Mutating a minibinder against Surfeit locus protein

The target is Surfeit locus protein from Actinidia, possibly a single domain of it.

Target sequence: MGKKGVKGGGATNDKEGKNLLGQPSFKELENGRFKCVEMGHEVPYHAKDLYANPKHCRLGLIDAAVARNQPPLNMFLPNPLSSSKLICKLTGDTVNKSEEHIWKHINGKTFLQYVREKGS

Starting binder: MFYLTYKGKKYRIIVEETEGKLNVYFVKDENGKPLMVGVVKKTLSEKEVRKEVYKQLKEYLEEQKRKKLLQ

Folding the sequences together gives this model.
Amino acid sequence: MGKKGVKGGGATNDKEGKNLLGQPSFKELENGRFKCVEMGHEVPYHAKDLYANPKHCRLGLIDAAVARNQPPLNMFLPNPLSSSKLICKLTGDTVNKSEEHIWKHINGKTFLQYVREKGS
Amino acid sequence: MFYLTYKGKKYRIIVEETEGKLNVYFVKDENGKPLMVGVVKKTLSEKEVRKEVYKQLKEYLEEQKRKKLLQ
Repeated sequence: MGKKGVKGGGATNDKEGKNLLGQPSFKELENGRFKCVEMGHEVPYHAKDLYANPKHCRLGLIDAAVARNQPPLNMFLPNPLSSSKLICKLTGDTVNKSEEHIWKHINGKTFLQYVREKGS
Repeated sequence: MFYLTYKGKKYRIIVEETEGKLNVYFVKDENGKPLMVGVVKKTLSEKEVRKEVYKQLKEYLEEQKRKKLLQ
């Protein structure tokens, strides 16, 4: 797990899980265009910084992390009944598909208790 | 969110606000496949945003067509 950057939008009011998954990955194309690895959009150079923060990009990063079984999203499955939610493999709880809600869940007492019991 | 049609194909556009002077928009094709992203000034009206996105999308699609022809 990479070190979470304290410099990234780490404002005091909502840093819990905001930017949990970091920045989108890009593959450079010809003529200064970039392809987002996680979602597949072609992004011009001048939009790369603006592309990363909108909710649409954040949801795409979550979907990619779940599909790749990458920590910390390796503990979640897509909810077949709702595209806006995930299912925690460990607790069975339904969690809203957002970095903040995911962060709160994996740092919550219920989740941590299940982790302790499984890892004992 | 809105739709545009270009050469008989329908594209879905989602516009999201950013901080600063620009908004970002995302484009999907008819099959839901992510296609491209661009920016528009926040000062544009809804009608002006539609015109500007159409212009940028047209330019993108024609560029892709020319690249295919030059292979």

Every structure and effect on binding described here is computed by a predictive model rather than measured.

Variant 1. K67R raises predicted affinity over the starting binder. K67, on the binder's helix, has no stable contact with the target, whereas R67 forms a salt bridge with target E42. Arginine's longer reach and broad charged tip probably suit this carboxylate better. The variant becomes the template, the best design so far, on which further mutations are made and judged.

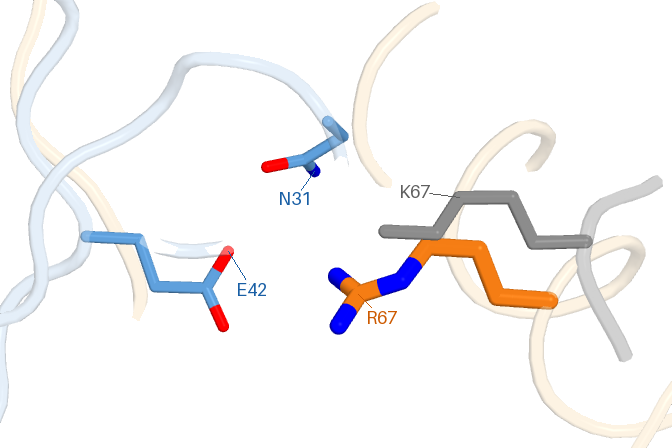
K67R near target N31 and E42, with the old side chain in gray, the new one in orange and target residues in blue. Here and below, any dashes link polar atoms that lie close in one sampled model; the text counts only contacts that most of the models share.

Variant 2. With V24Q, predicted affinity is much lower. V24, on the binder's third strand, rests against target P54, and with glutamine there the complex cannot be modelled reliably. A longer, polar side chain is probably a poor partner for the nonpolar proline ring. The template keeps V24.

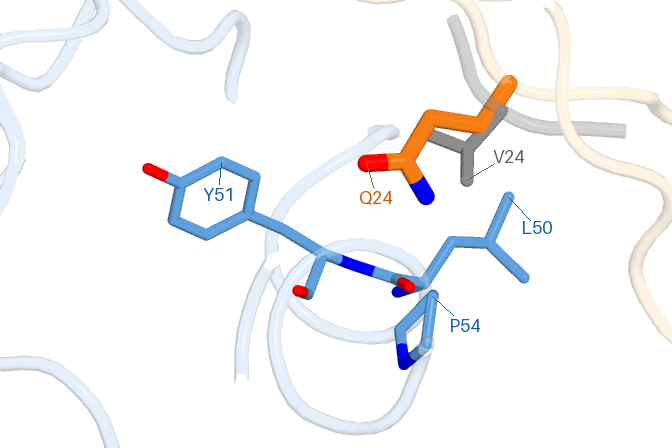
V24Q with target L50, Y51 and P54.

Variant 3. T18G leaves predicted affinity about the same. T18, in a binder loop, lies against target L50, and glycine gives up that contact. Meanwhile binder V24 picks up L50, and binder E19 gains a hydrogen bond to target N53, which may offset the loss. The mutation is not carried forward.

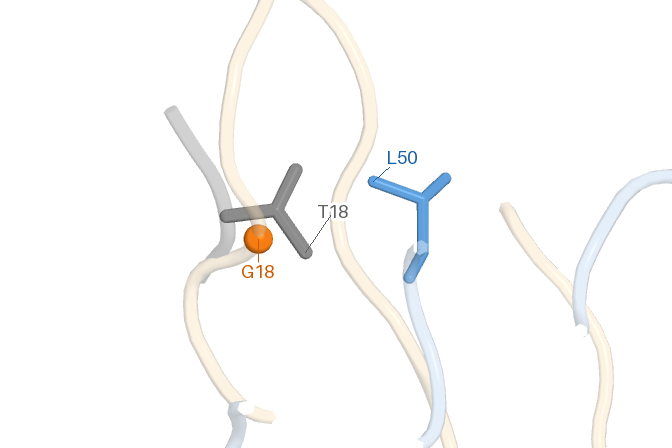
T18G beside target L50.

Variant 4. P34N and L35I together give far lower predicted affinity. In the template, the loop residue P34 sits against target M39 and H41, and L35, on the fourth strand, hydrogen-bonds backbone to backbone with target E42. The variant has no dependable binding geometry. Losing proline could remove nonpolar contact and loosen the loop leading into that strand, but this pair alone cannot show which mutation is responsible. Neither is kept.

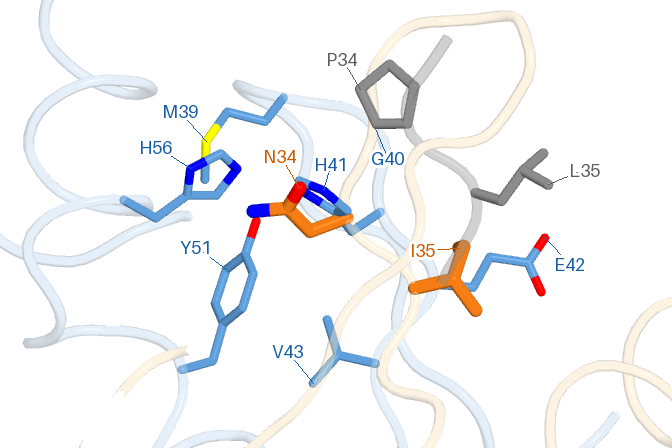
P34N and L35I, laid onto the template's pose, with target M39 through V43, Y51 and H56.

Variant 5. Predicted affinity is essentially unchanged by V27F. Valine and phenylalanine at this third-strand position both only graze target H41, so the larger ring adds little. Small shifts elsewhere seem to cancel: among them, binder K28 gains a hydrogen bond to target H56, while binder Y60 loses its bond to target E42. The template stays as it is.

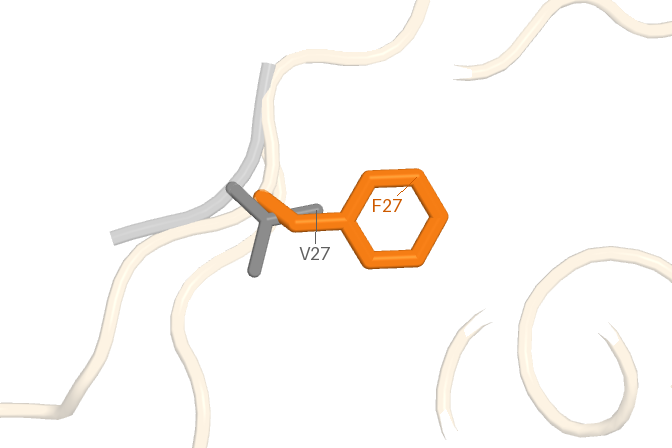
V27F, with no target residue close enough to be drawn.

Variant 6. Combining F26Y with V37R makes predicted affinity much lower. Both positions are central to the template's interface. F26, on the third strand, contacts target H41, Y51, P54 and H56. V37, on the fourth, contacts target H41, V43 and Y51 and pairs its backbone with target E42. The variant cannot be placed on the target with confidence. An added hydroxyl or a long, charged side chain could each disturb this close packing, and their effects are not separated. Both are discarded.

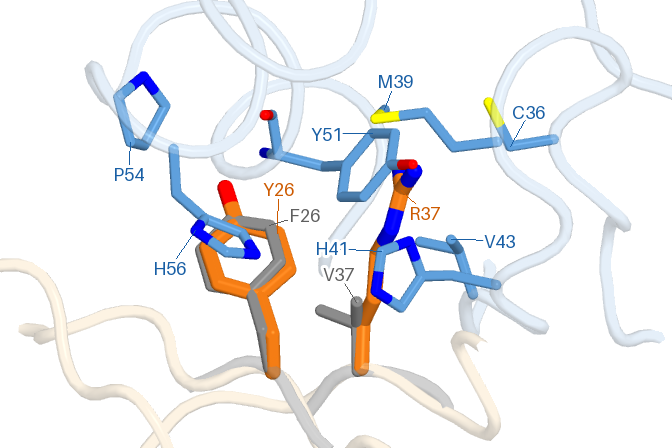
F26Y and V37R, laid onto the template's pose, among target residues including H41, V43, Y51, P54 and H56.

Variant 7. For E16Y with F26E, predicted affinity is far below the template's. E16, on the binder's second strand, lies along target P54, K55 and H56 and hydrogen-bonds to the backbone of K55 and H56. Tyrosine brings a bulky ring to that spot, while F26E puts a charge where an aromatic ring was nestled among the target's rings. Either could explain why no reliable complex emerges. The template retains E16 and F26.

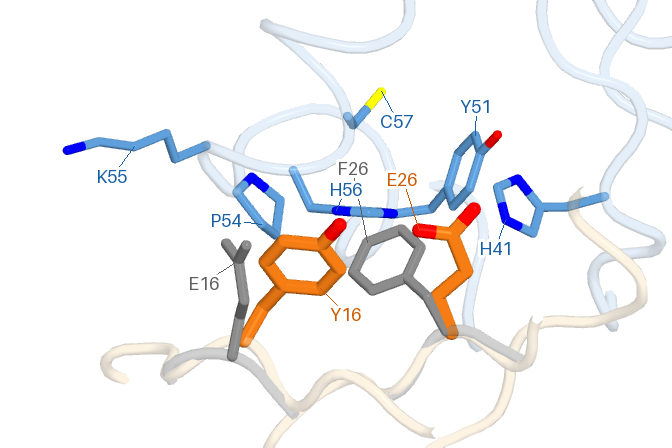
E16Y and F26E, laid onto the template's pose, with target H41, Y51 and P54 through C57.

Variant 8. Y60N plus Q64F sharply lowers predicted affinity. Both are on the binder's helix, where Y60 leans on target R33 and E42 and hydrogen-bonds to E42, and Q64 only brushes target N31 and E42. The variant's position on the target is uncertain. Asparagine may be too short to replace tyrosine's packing, or phenylalanine may sit badly beside this polar patch. The pair is dropped.

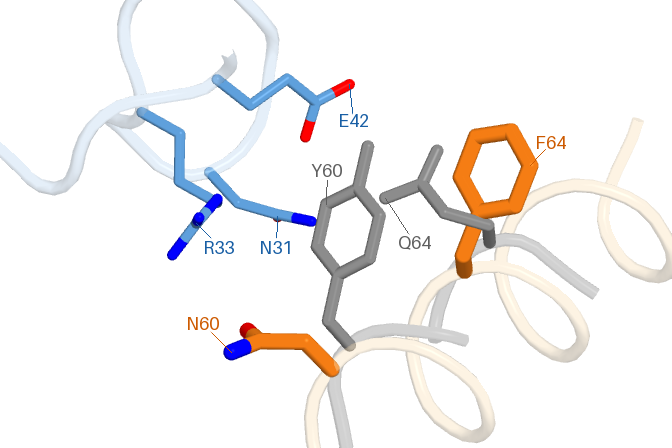
Y60N and Q64F facing target N31, R33 and E42.

Variant 9. Predicted affinity is lower with I14T and V37F. I14, on the second strand, makes only a glancing contact with target H56, while V37 is tucked against target H41, V43 and Y51. No trustworthy arrangement is found for the variant. Crowding by the phenylalanine ring is plausible, though the polar threonine may also contribute. Neither mutation enters the template.

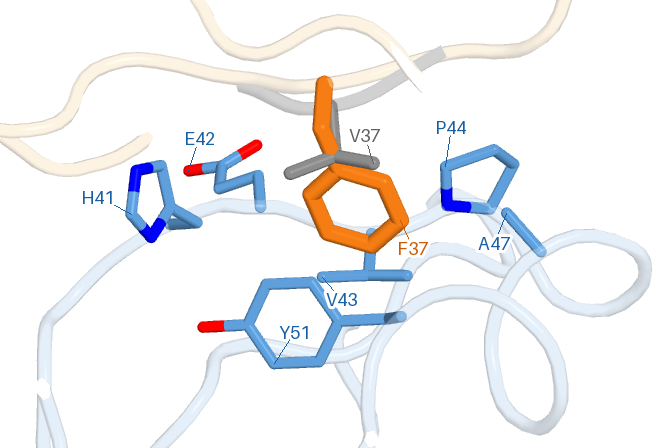
V37F, laid onto the template's pose, with target H41 through P44, A47 and Y51.

Variant 10. V37I alone gives much lower predicted affinity. Isoleucine keeps valine's branched, nonpolar character and adds just one carbon, yet the well-defined complex is lost. This suggests that the space against target H41, V43 and Y51 is tightly fitted, and that extra bulk may prevent the backbone from pairing with target E42. V37 stays.

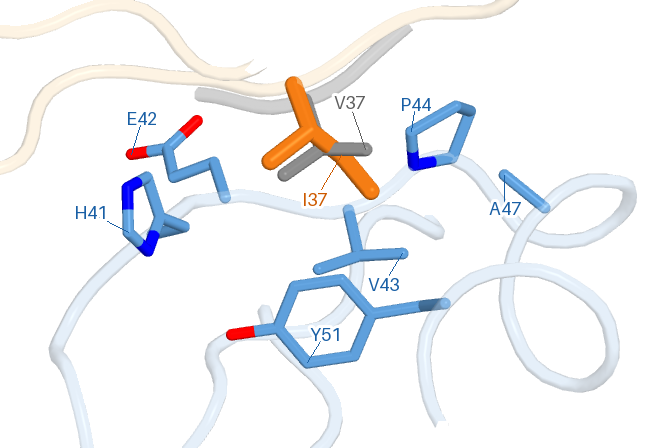
V37I against target H41 through P44, A47 and Y51.

Variant 11. E16K takes predicted affinity far lower. Glutamate accepts hydrogen bonds from the backbone of target K55 and H56, which lysine's amino group cannot do. Lysine would also bring a positive charge close to target K55. These are likely reasons, but the modelled complex is too uncertain to confirm them. The mutation is set aside.

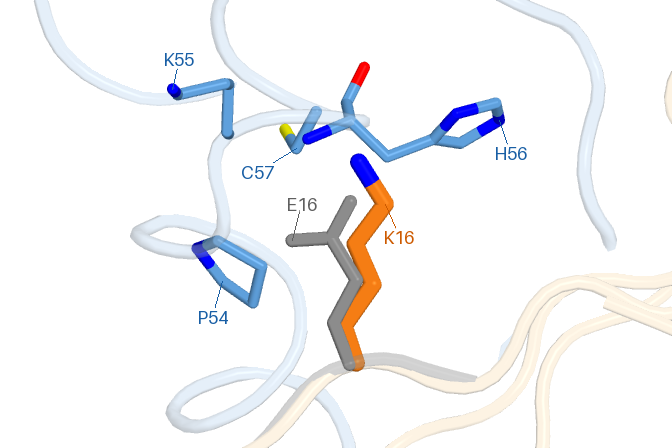
E16K, laid onto the template's pose, beside target P54, K55, H56 and C57.

Variant 12. With V37Y, predicted affinity falls well below the template's, by a large margin. Valine's snug contacts with target H41, V43 and Y51 give way to a complex with no settled geometry. As with arginine, phenylalanine and isoleucine, the replacement is larger than valine, consistent with a site that has no spare room. The template is unchanged.

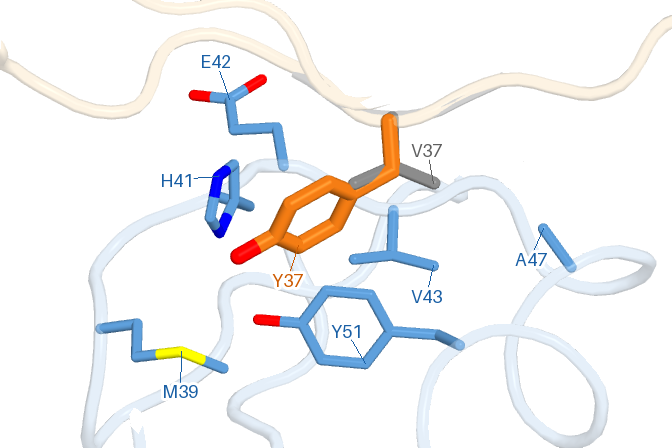
V37Y, laid onto the template's pose, with target M39, H41, E42, V43, A47 and Y51.

Variant 13. K28Y and M36F together make predicted affinity much higher. K28, on the third strand, scarcely reaches target H56, whereas Y28 lies against target H41 and H56 and hydrogen-bonds to H56. On the fourth strand, F36 settles against target E42, which M36 only skimmed. Nearby, binder V24 gains target L50 and Y51, and binder F26 trades target P54 for M39. Binder Y60 loses its contact with target R33 and its hydrogen bond to E42. The new rings probably turn loose edges into packed surface, although the gain cannot be divided between them. This variant is the new template.

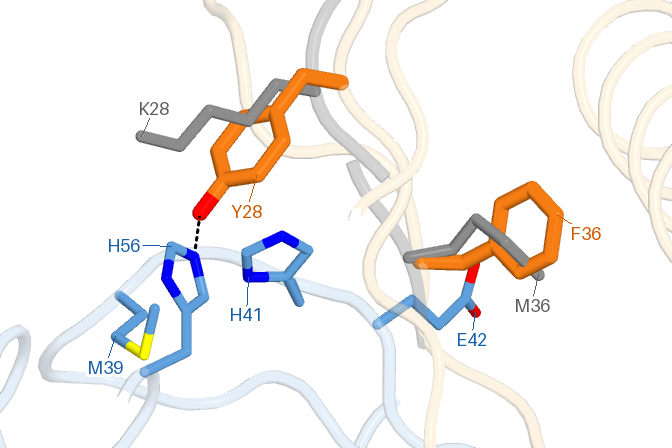
K28Y and M36F with target M39, H41, E42 and H56.

Variant 14. L35I makes no real difference to predicted affinity. Binder residue 35 meets target E42 through its backbone, and isoleucine preserves that hydrogen bond. Binder R67 loses its salt bridge to E42 as binder Y60 regains its hydrogen bond there. The tolerance points to P34N as the likelier cause of the loss in variant 4, although the template has since changed. L35 is retained.

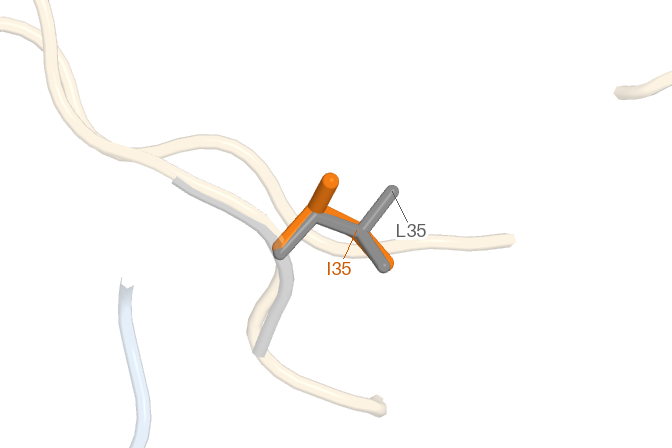
L35I, with no target residue near enough to be shown.

Variant 15. Predicted affinity is higher with V39L. On the binder's fourth strand, V39 falls just short of firm contact with H46, A47 and L50 on a target helix. Leucine reaches A47 and L50, apparently filling a gap with nonpolar surface. Binder L22 and V24 lose their contacts with L50, but binder T18 gains a hydrogen bond to its backbone, and both T18 and binder F26 now meet target P54. L39 joins the template.

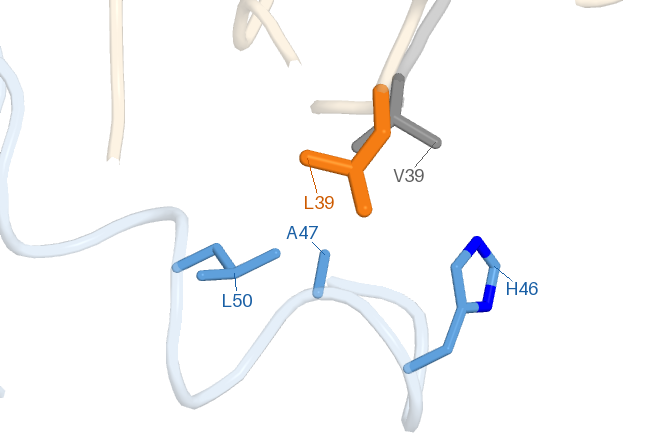
V39L facing target H46, A47 and L50.

Variant 16. V27F paired with V37N yields far lower predicted affinity. N37 keeps the backbone pairing with target E42 and the contacts with target V43 and Y51, but loses target H41. F27 gains a backbone hydrogen bond to H41. Farther off, binder E16 and T18 lose their bonds to the backbone of target K55 and L50, respectively. Since V27F was neutral on an earlier template, V37N is the likelier cause, suggesting that this site needs nonpolar character as well as a close fit. Neither is adopted.

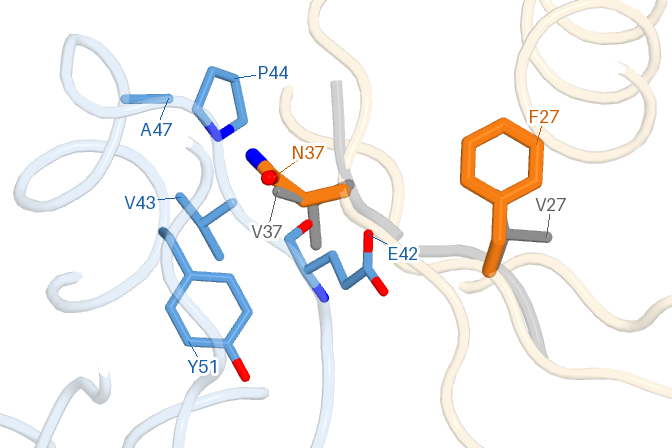
V27F and V37N, with the template laid onto the variant's pose, near target E42, V43, P44, A47 and Y51.

Variant 17. E16S with T18A gives higher predicted affinity. S16 keeps the contact with target P54 and the hydrogen bond to the backbone of target H56, giving up the bond to K55. A negative charge is therefore apparently unnecessary here. A18 loses threonine's hydrogen bond to target L50 but lies against L50, N53 and P54. Binder E19 gains a backbone hydrogen bond to N53, and binder L22 and V24 recover L50, while V24 loses target Y51 and binder F26 loses P54. The smaller side chains may let this edge of the binder sit closer, though neither is tested alone. Both pass into the template.

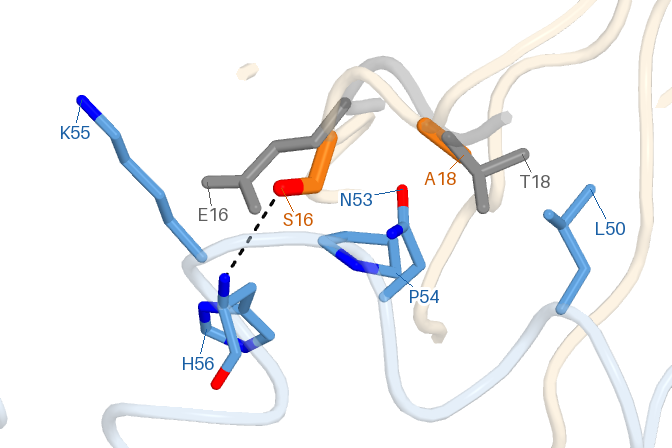
E16S and T18A with target L50 and N53 through H56.

Variant 18. Predicted affinity holds about level with E17D and L35S. Either acid at binder position 17, on the second strand, makes only faint contact with target N53, P54 and K55. S35 retains the backbone hydrogen bond to target E42, again suggesting that this side chain matters little. Binder F26 regains target P54 and binder Y60 hydrogen-bonds to E42, with no evident benefit. The template is kept.

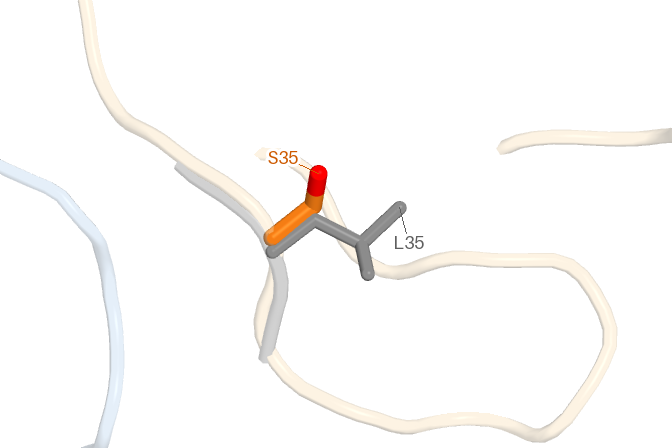
L35S, with no target residue within drawing range.

The best design overall is variant 17, carrying E16S, T18A, K28Y, M36F, V39L and K67R. Its predicted affinity is much higher than the starting binder's, and its interface is modelled with confidence.

Final binder: MFYLTYKGKKYRIIVSEAEGKLNVYFVYDENGKPLFVGLVKKTLSEKEVRKEVYKQLKEYLEEQKRRKLLQ

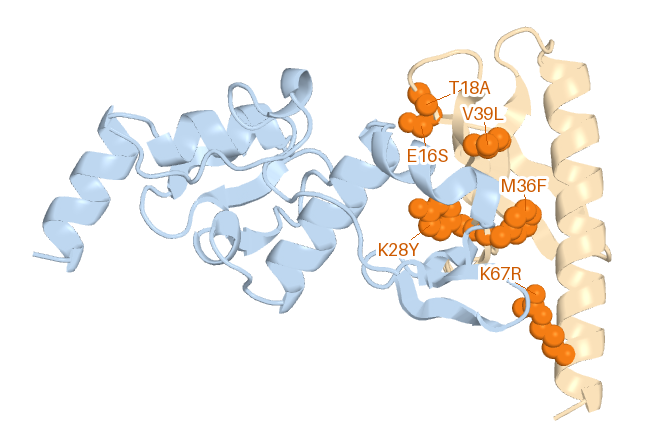
The final complex, with the target in pale blue, the binder in pale orange and the side chains that differ from the start as orange spheres.

For this target, the predictions favor a binder strand whose backbone pairs with target E42 through positions 35 and 37, flanked by closely fitted nonpolar side chains. Binder position 37 prefers valine, as every larger or more polar replacement appears in a variant with lower predicted affinity. Binder position 39 benefits from leucine's reach toward the target helix around A47. Binder V24 and F26 cover the patch formed by target H41, L50, Y51, P54 and H56, and P34 rests on target M39 and H41. These are best retained, though only V24 is tested alone.

Around that core, the predictions favor aromatic residues at binder positions 28 and 36 as a pair, with Y28 meeting both target histidines, H41 and H56, and F36 lying over target E42. Binder R67 and Y60 also face E42, although their polar bonds to it come and go. Near target P54, the favored pairing is a small residue at binder position 16 that can hydrogen-bond to the backbone of target H56, with alanine at 18. Binder positions 17, 27 and 35 tolerate the replacements tried. The changes to avoid are extra bulk or polarity at 37, a long polar side chain at 24, lysine at 16 and, less certainly, loss of the rings at 26, 34 and 60.